# Designing a minibinder against a DUF2442 protein

A tryptophan in a surface loop is the most distinctive residue of this site, which also includes several acidic side chains, a phenylalanine and the start of the chain. The target is a DUF2442 domain-containing protein from Bacillota, shown here as a sequence that may be just one of its domains.

Target: MLRPTAVKVEAVCAYQILVEFDNGEKKYFDVEPYIQGEWYGKLRILEYFKKVTTDGFTVVWPDGQDICPDELYDLGKLVS

Starting design, a helical minibinder of 84 residues: SLEKKLYKKIENFIAKKVKKKLEKYLKEGVSIKKAKKGLKGIVNLAKEKFKDFMSPKILHKAALQILHRFWHKDVFPKLEKAQQ

Computed backbone of the complex, before any changes:
Amino acid sequence: MLRPTAVKVEAVCAYQILVEFDNGEKKYFDVEPYIQGEWYGKLRILEYFKKVTTDGFTVVWPDGQDICPDELYDLGKLVS
Amino acid sequence: SLEKKLYKKIENFIAKKVKKKLEKYLKEGVSIKKAKKGLKGIVNLAKEKFKDFMSPKILHKAALQILHRFWHKDVFPKLEKAQQ
């Protein structure tokens, strides 16, 4: 089953992002649990973390780190 | 349902292509960055294979979703482990 996809993103503070989905929902997502190992460890550098973008499907950082789209939607916290 | 069976066929097609590329990447020691780029072509193969059964937009999203699931659940963990 297809989940909503990320169409807009911005870093909002140390290791949180605000994601807007194609169904109109906006969610805060905590990236910190994913920042492990060498590949994702670069995200701990705040200047790099702030460079997050969307490819119209999920969120991605310049070197290609992304978040599983299912987890991005399912584990995100709706903005009240 | 017929929609679930079609999705499963797309998933099986992508799984087969991903498995073949992963075997090659593990053997050759391909970097995570290069492997991620190298898998993008599978989306286009799936779109060509199944274009007569789904709208292009829905097929594109389904193929991307399936590829990202295989990437995060299978490919990335195995490549990361192999480089330790």

All structures and binding outcomes below came from computation, not from measurement. Each round changed the incumbent, meaning the best design so far, and was judged against it. The binder met the target mainly through its second and third helices.

## Round 1: K61F+E80S

In the binder's third helix, Lys61 formed a salt bridge with the target's Asp22, while Glu80 grazed the target's Gln36 and Gly37. Following K61F+E80S, the binder was predicted to bind less tightly, so the starting design remained the incumbent.

Phe61 lay against the target's Thr5 and Phe57, and Ser80 made no lasting contact. The ring may have suited this spot poorly, but the effects of the two changes could not be separated.

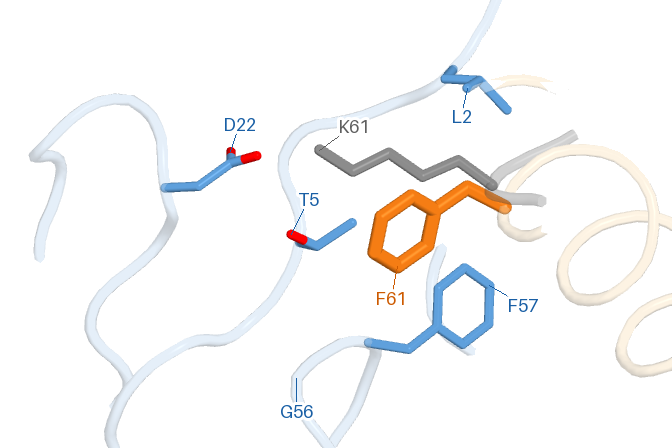
K61F near the target's Thr5, Asp22 and Phe57, with the old side chain gray, the new one orange and target residues blue. In every panel, a dashed line is a polar contact in that particular model; the discussion ignores those that don't recur across predictions.

## Round 2: A62S

The binder's Ala62, also in the third helix, only brushed the target's Leu2. With A62S swapped in, predicted binding ended up about the same, and the incumbent stayed.

Serine brushed Leu2 too, and its hydroxyl apparently added nothing useful.

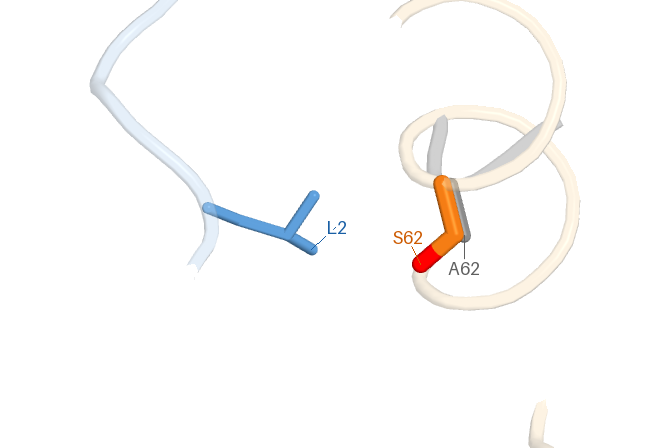
A62S beside the target's Leu2.

## Round 3: K61A+R69T

The binder's Lys61 paired with the target's Asp22, and its Arg69 with the target's Asp70, despite the like charge of the target's Arg3 nearby. Following K61A+R69T, the modelled complex showed impaired binding, and the pair was dropped.

Both salt bridges vanished. Ala61 merely skimmed the target's Leu2 and Phe57, as Thr69 did Asp70. Either shortened side chain could have been responsible.

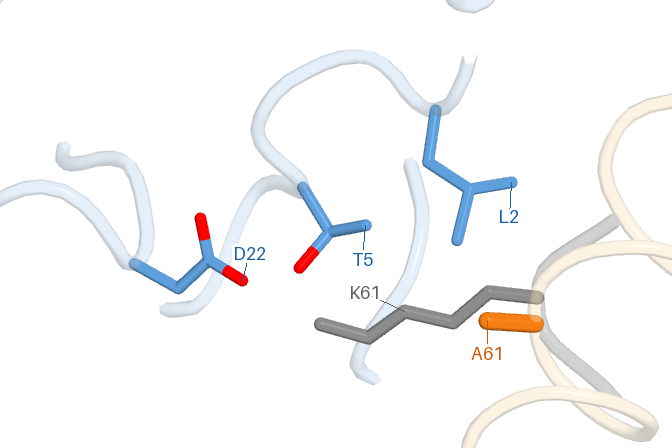
K61A near the target's Leu2, Thr5 and Asp22.

## Round 4: R69I

This change addressed the binder's Arg69 alone, with its bridge to the target's Asp70. With R69I in place, computed binding fell, and the incumbent held.

Isoleucine rested against Asp70 but could not complement its charge. The salt bridge was probably worth more than any relief from repulsion by the target's Arg3.

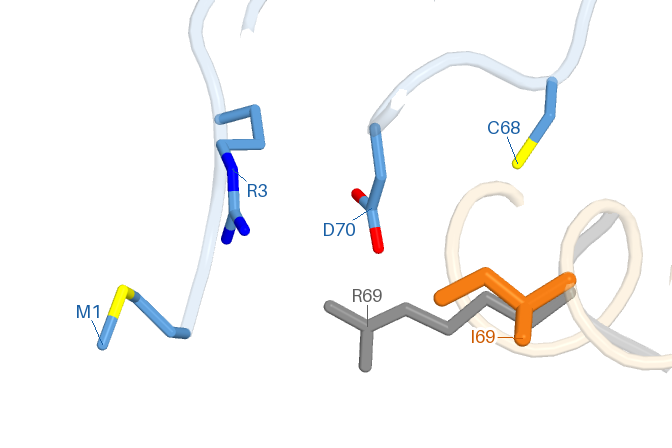
R69I among the target's Arg3, Cys68 and Asp70.

## Round 5: Q65F

Midway along the third helix, the binder's Gln65 touched the target's Leu2 and hydrogen-bonded to its Asp70 and Met1 backbone. With Q65F, predicted affinity increased greatly, and this design became the incumbent.

Phe65 gave up the hydrogen bonds but nestled among the target's Leu2, Arg3, Thr5, Phe57, Pro69 and Asp70. The ring probably filled a partly hydrophobic hollow that glutamine had left underused. Burying nonpolar surface can outweigh hydrogen bonds that water could supply anyway.

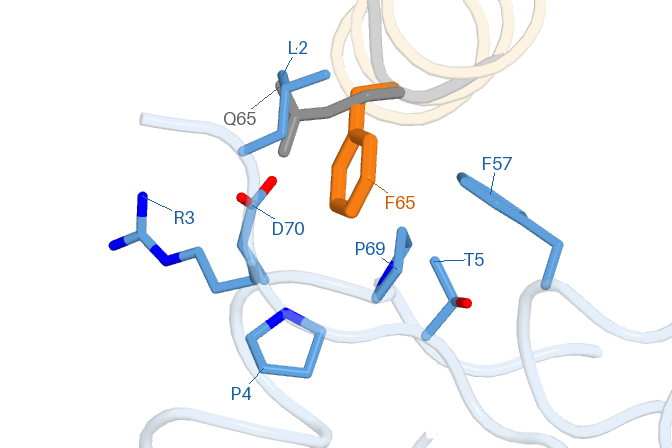
Q65F amid the target's Leu2, Arg3, Thr5, Phe57, Pro69 and Asp70.

## Round 6: K33R

In the second helix, the binder's Lys33 leaned on the target's Trp39 and formed a salt bridge with its Asp63. Following K33R, the binder was expected to bind about as tightly as the incumbent, which kept its lysine.

Arginine reproduced both interactions, suggesting that either long, positive side chain could serve.

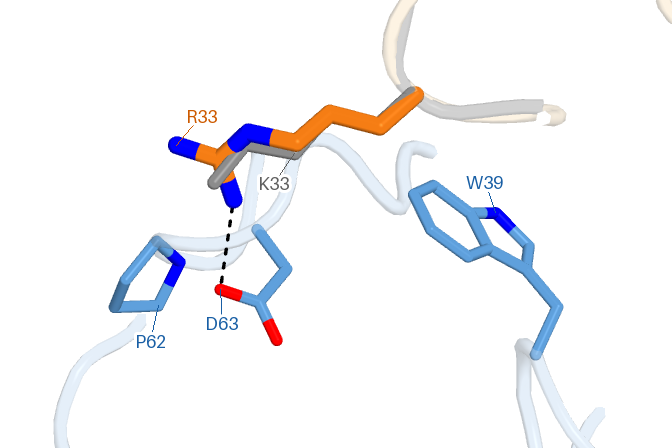
K33R beside the target's Trp39 and Asp63.

## Round 7: I32K+K33V

The binder's Ile32 and Lys33 both lay against the target's Trp39, with Lys33 also reaching its Asp63. Swapping in I32K+K33V gave a far weaker binder in the prediction, and the pair was discarded.

Both new residues still touched Trp39, joined by the binder's Trp71, but the bridge to Asp63 was gone. Moving the charge by one position may have cost that pairing while making the tryptophan's surroundings less favorable.

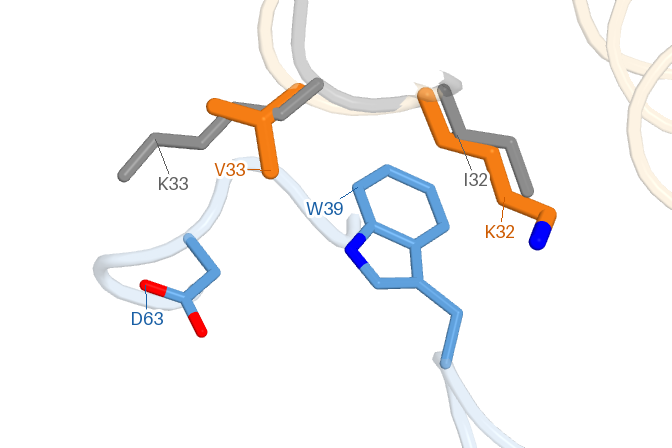
I32K+K33V near the target's Trp39 and Asp63.

## Round 8: I58F+K73Y

In the third helix, the binder's Ile58 just reached the target's Leu2, and its Lys73 had no steady partner. Following I58F+K73Y, the complex showed improved binding in the model, and both changes joined Phe65 in the new incumbent.

Phe58 settled against Leu2, while Tyr73 lay on the target's Cys68 and hydrogen-bonded to its Glu71. The rings plausibly widened the interface, though their individual shares were unknown.

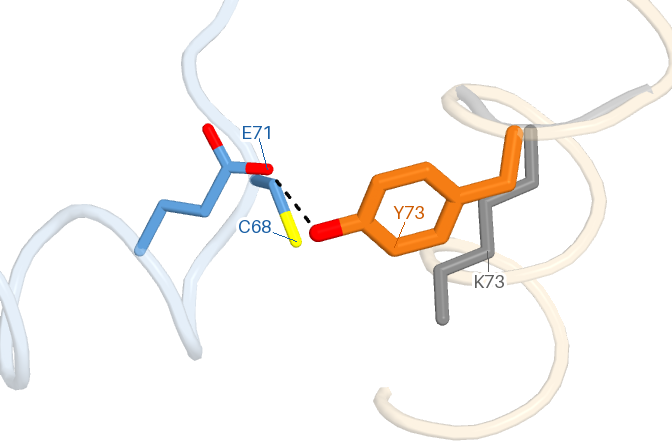
K73Y beside the target's Cys68 and Glu71.

## Round 9: R69D+E80R

The binder's Arg69 bridged to the target's Asp70, and its Glu80 skirted the target's loop from Gln36 to Glu38. With R69D+E80R in place, predicted binding fell sharply, and neither was kept.

Asp69 set a negative charge beside Asp70, while Arg80 found no stable contact. Turning attraction into repulsion was the likelier cause, in keeping with round 4.

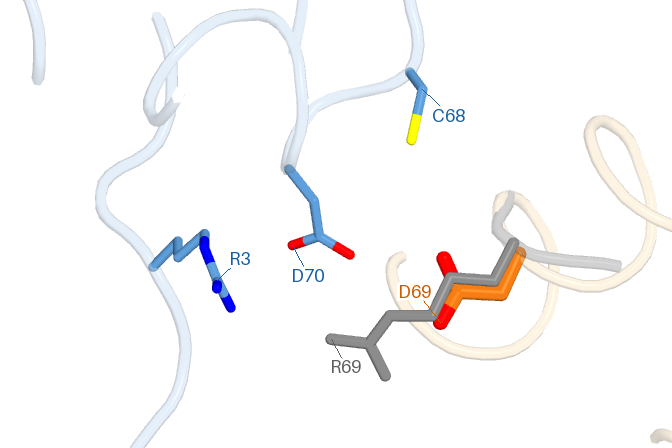
R69D among the target's Arg3, Cys68 and Asp70.

## Round 10: R69K+H72M

Besides the binder's Arg69, partner to the target's Asp70, this round changed His72. That histidine sat against the target's Asp66, Ile67 and Cys68, hydrogen-bonding to Asp66 and the Cys68 backbone. With R69K+H72M, computed affinity decreased, and the incumbent stood.

Lys69 kept the salt bridge, but Met72 only grazed the target's Tyr40, Asp66 and Cys68. The binder's His68 gained packing against Asp66 and Cys68, while its Tyr73 lost Cys68 and its Lys61 lost the target's Asp22. The missing histidine hydrogen bonds seemed the likelier cause, although lysine was not tested alone.

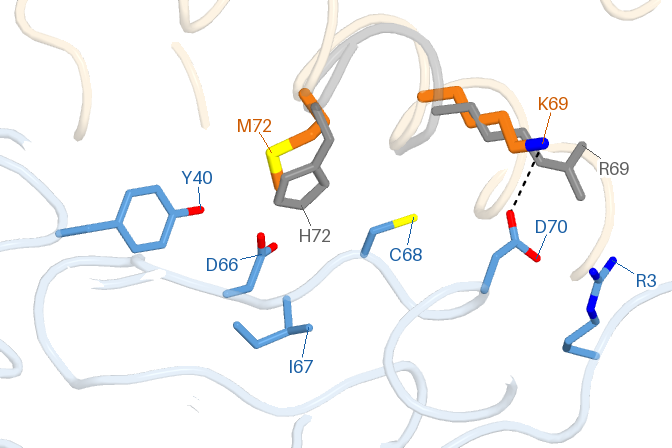
R69K+H72M near the target's Asp66, Ile67, Cys68 and Asp70.

## Round 11: K61L

The binder's Lys61 now touched the target's Leu2 as well as pairing with its Asp22. Following K61L, the binder was predicted to bind about as tightly as before, and the incumbent stayed.

Leucine made only glancing contact with the target's Leu2, Thr5 and Phe57. The bridge therefore looked dispensable here, so its loss alone was a doubtful explanation for rounds 1 and 3.

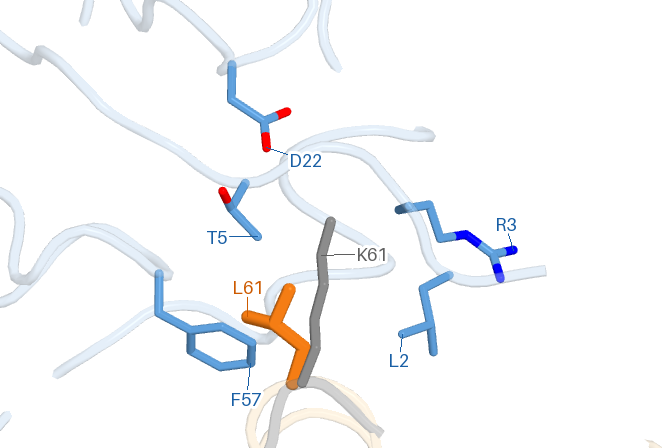
K61L near the target's Leu2, Thr5, Asp22 and Phe57.

## Round 12: F65M+E80R

The binder's Phe65 occupied the hollow around the target's Leu2, Phe57 and Pro69, while its Glu80 lightly touched the target's Gln36 to Glu38. With F65M+E80R swapped in, the design ended up a much weaker predicted binder and was set aside.

Met65 retained Leu2, Phe57 and Pro69 but lost the target's Arg3, Thr5 and Asp70. Arg80 again had no steady partner. A slim, flexible chain probably filled the hollow less well than a ring, though Arg80 may have contributed.

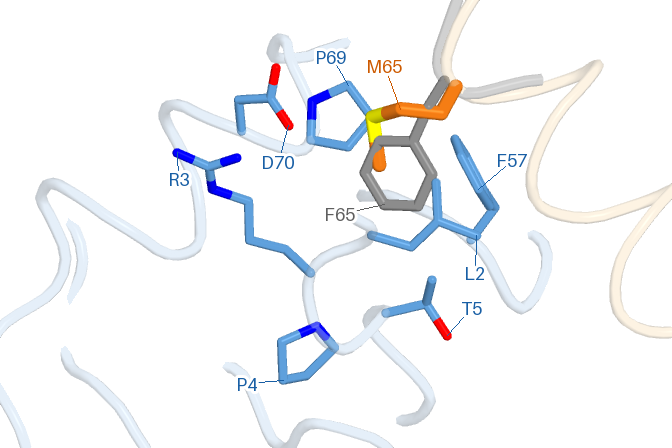
F65M amid the target's Leu2, Arg3, Thr5, Phe57, Pro69 and Asp70.

## Round 13: H68T+F76M

In the third helix, the binder's His68 met the target's Phe57 and Pro69 and hydrogen-bonded to its Asp66. The binder's Phe76 rested on the target's Trp39 and Tyr40. Following H68T+F76M, the modelled complex showed severely impaired binding, and the incumbent held.

Thr68 kept the packing without the hydrogen bond, and Met76 kept Tyr40 without Trp39. Either loss could have mattered.

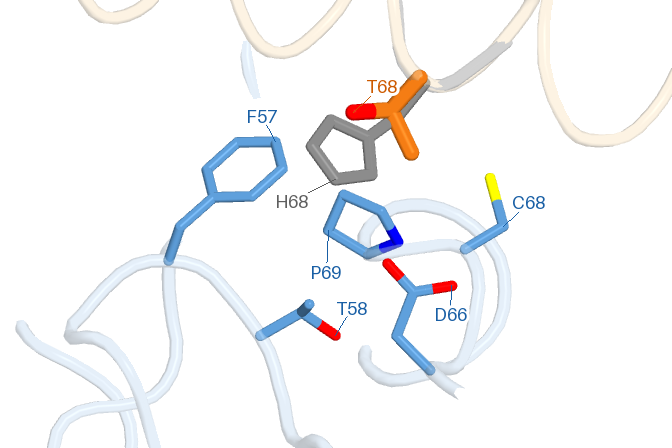
H68T near the target's Phe57, Asp66 and Pro69.

## Round 14: F65M+Y73N

The binder's Phe65 sat in its hollow, and its Tyr73 engaged the target's Cys68 and Glu71. With F65M+Y73N in place, expected binding fell steeply, and both changes were rejected.

Met65 again reached only the target's Leu2, Phe57 and Pro69, while Asn73 held no lasting contact. The echo of round 12 pointed toward position 65, without clearing position 73.

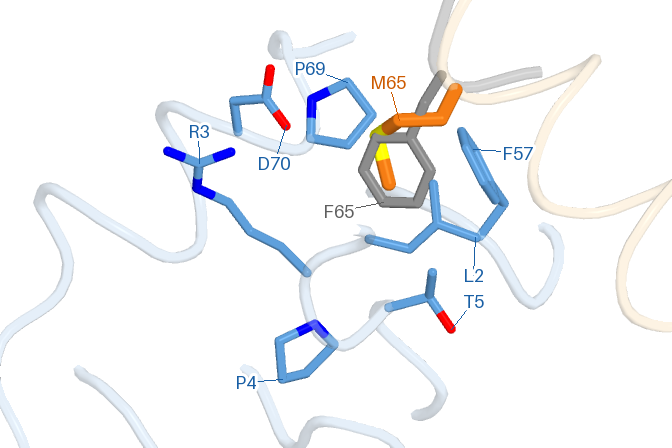
F65M surrounded by the target's Leu2, Thr5, Phe57 and Pro69.

## Round 15: E3A

The binder's Glu3, in the first helix, had no regular contact with the target. With E3A, predicted affinity stayed roughly put, as did the incumbent.

Alanine found no partner either, as suited a position outside the interface.

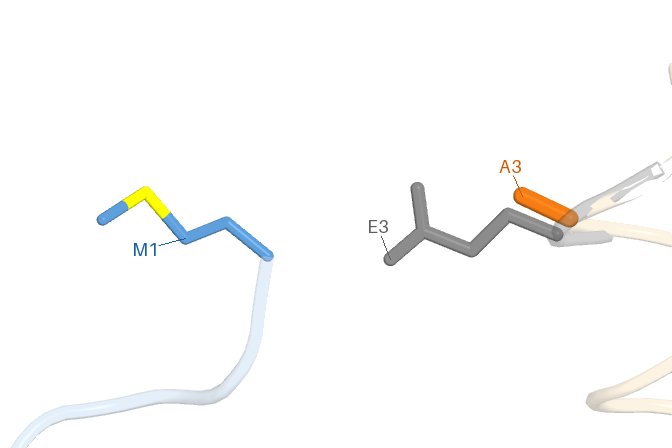
E3A shown with the target's Met1.

## Round 16: F65V+H68Y

The binder's Phe65 and His68 shared the target's Phe57 and Pro69, and His68 also bonded to its Asp66. Following F65V+H68Y, the binder was computed to bind far less tightly, and the pair was dropped.

Val65 reached only the target's Leu2 and Phe57. Tyr68 touched the target's Phe57, Thr58 and Pro69 and hydrogen-bonded to Asp55 instead of Asp66, while the binder's Lys61 also met Phe57. These new contacts apparently could not repay an emptier hollow, the lost Asp66 bond, or both.

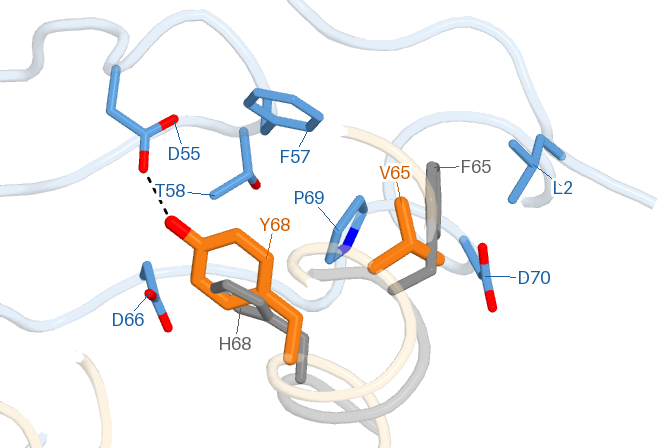
F65V+H68Y near the target's Leu2, Asp55, Phe57, Asp66 and Pro69.

## Round 17: F58Y+K61R

The binder's Phe58 and Lys61 both touched the target's Leu2, and Lys61 paired with its Asp22. Swapping in F58Y+K61R left predicted binding much like the incumbent's, so neither was adopted.

Tyr58 still covered Leu2, and Arg61 kept the bridge while hydrogen-bonding to the backbone of the target's Arg3. These conservative changes seemed to preserve the existing roles.

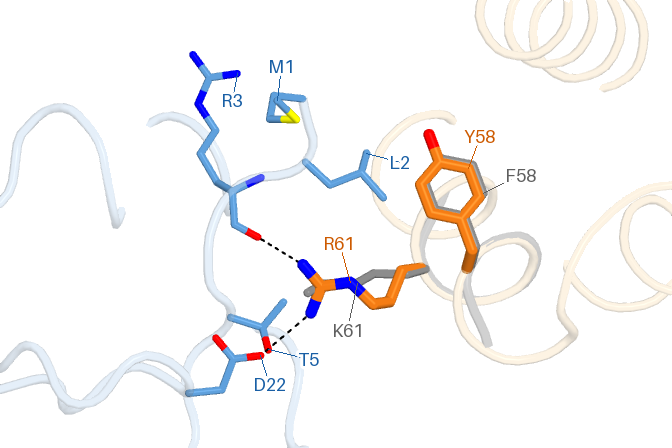
F58Y+K61R near the target's Leu2, Arg3 and Asp22.

## Round 18: E80A

The binder's Glu80 lay at the fringe of the target's Gln36, Gly37 and Glu38. Following E80A, the modelled complex showed essentially unchanged binding, and the incumbent remained.

Ala80 made no steady contact. The glutamate thus seemed to contribute little, which shifted suspicion in rounds 1, 9 and 12 toward the accompanying changes, although serine and arginine were never tested alone here.

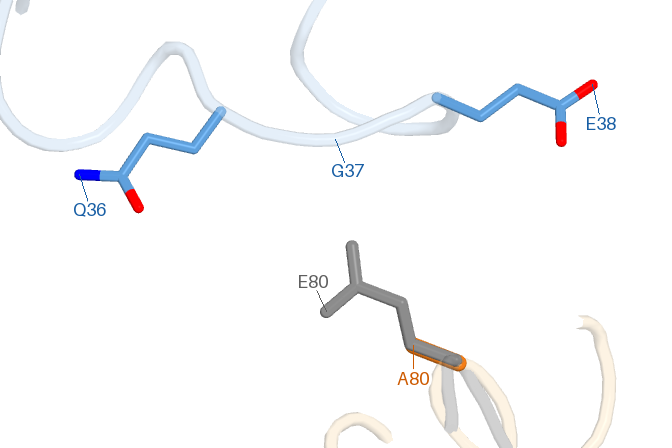
E80A beside the target's Gln36, Gly37 and Glu38.

## The final design

The best design came from round 8 and carried I58F+Q65F+K73Y. It was predicted to bind far better than the start, with a confidently modelled interface that also placed the binder's Tyr7 against the target's Met1.

Final design: SLEKKLYKKIENFIAKKVKKKLEKYLKEGVSIKKAKKGLKGIVNLAKEKFKDFMSPKFLHKAALFILHRFWHYDVFPKLEKAQQ

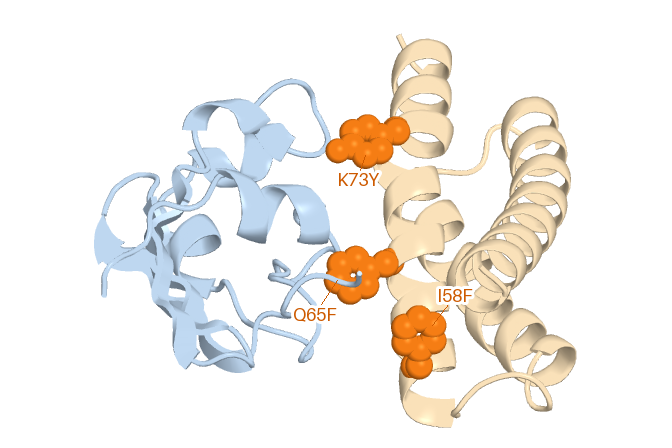
The final complex, with the target pale blue, the binder pale orange and the side chains that differ from the start as orange spheres.

## What this target wants

Above all, the predictions favored phenylalanine at binder position 65, among the target's Leu2, Phe57 and Pro69. Every design with methionine or valine there fared far worse, though each carried a second change. Aromatic rings at binder positions 58 and 73, facing the target's Leu2 and Cys68 respectively, helped as a pair.

Around that core, the predictions favored arginine at binder position 69 for the target's Asp70, and lysine or arginine at 33 for its Asp63. Evidence from paired changes supported keeping the binder's His68 and His72 bonded to the target's Asp66, and its Ile32 and Phe76 against the target's Trp39. The binder's Lys36 and Leu64 also made contacts but went untested.

Binder positions 3, 62 and 80 tolerated the small residues tried alone, and position 61 accepted leucine. The predictions argued against shrinking the side chain at 65, placing a nonpolar or acidic residue at 69, or giving up the histidines' hydrogen bonds.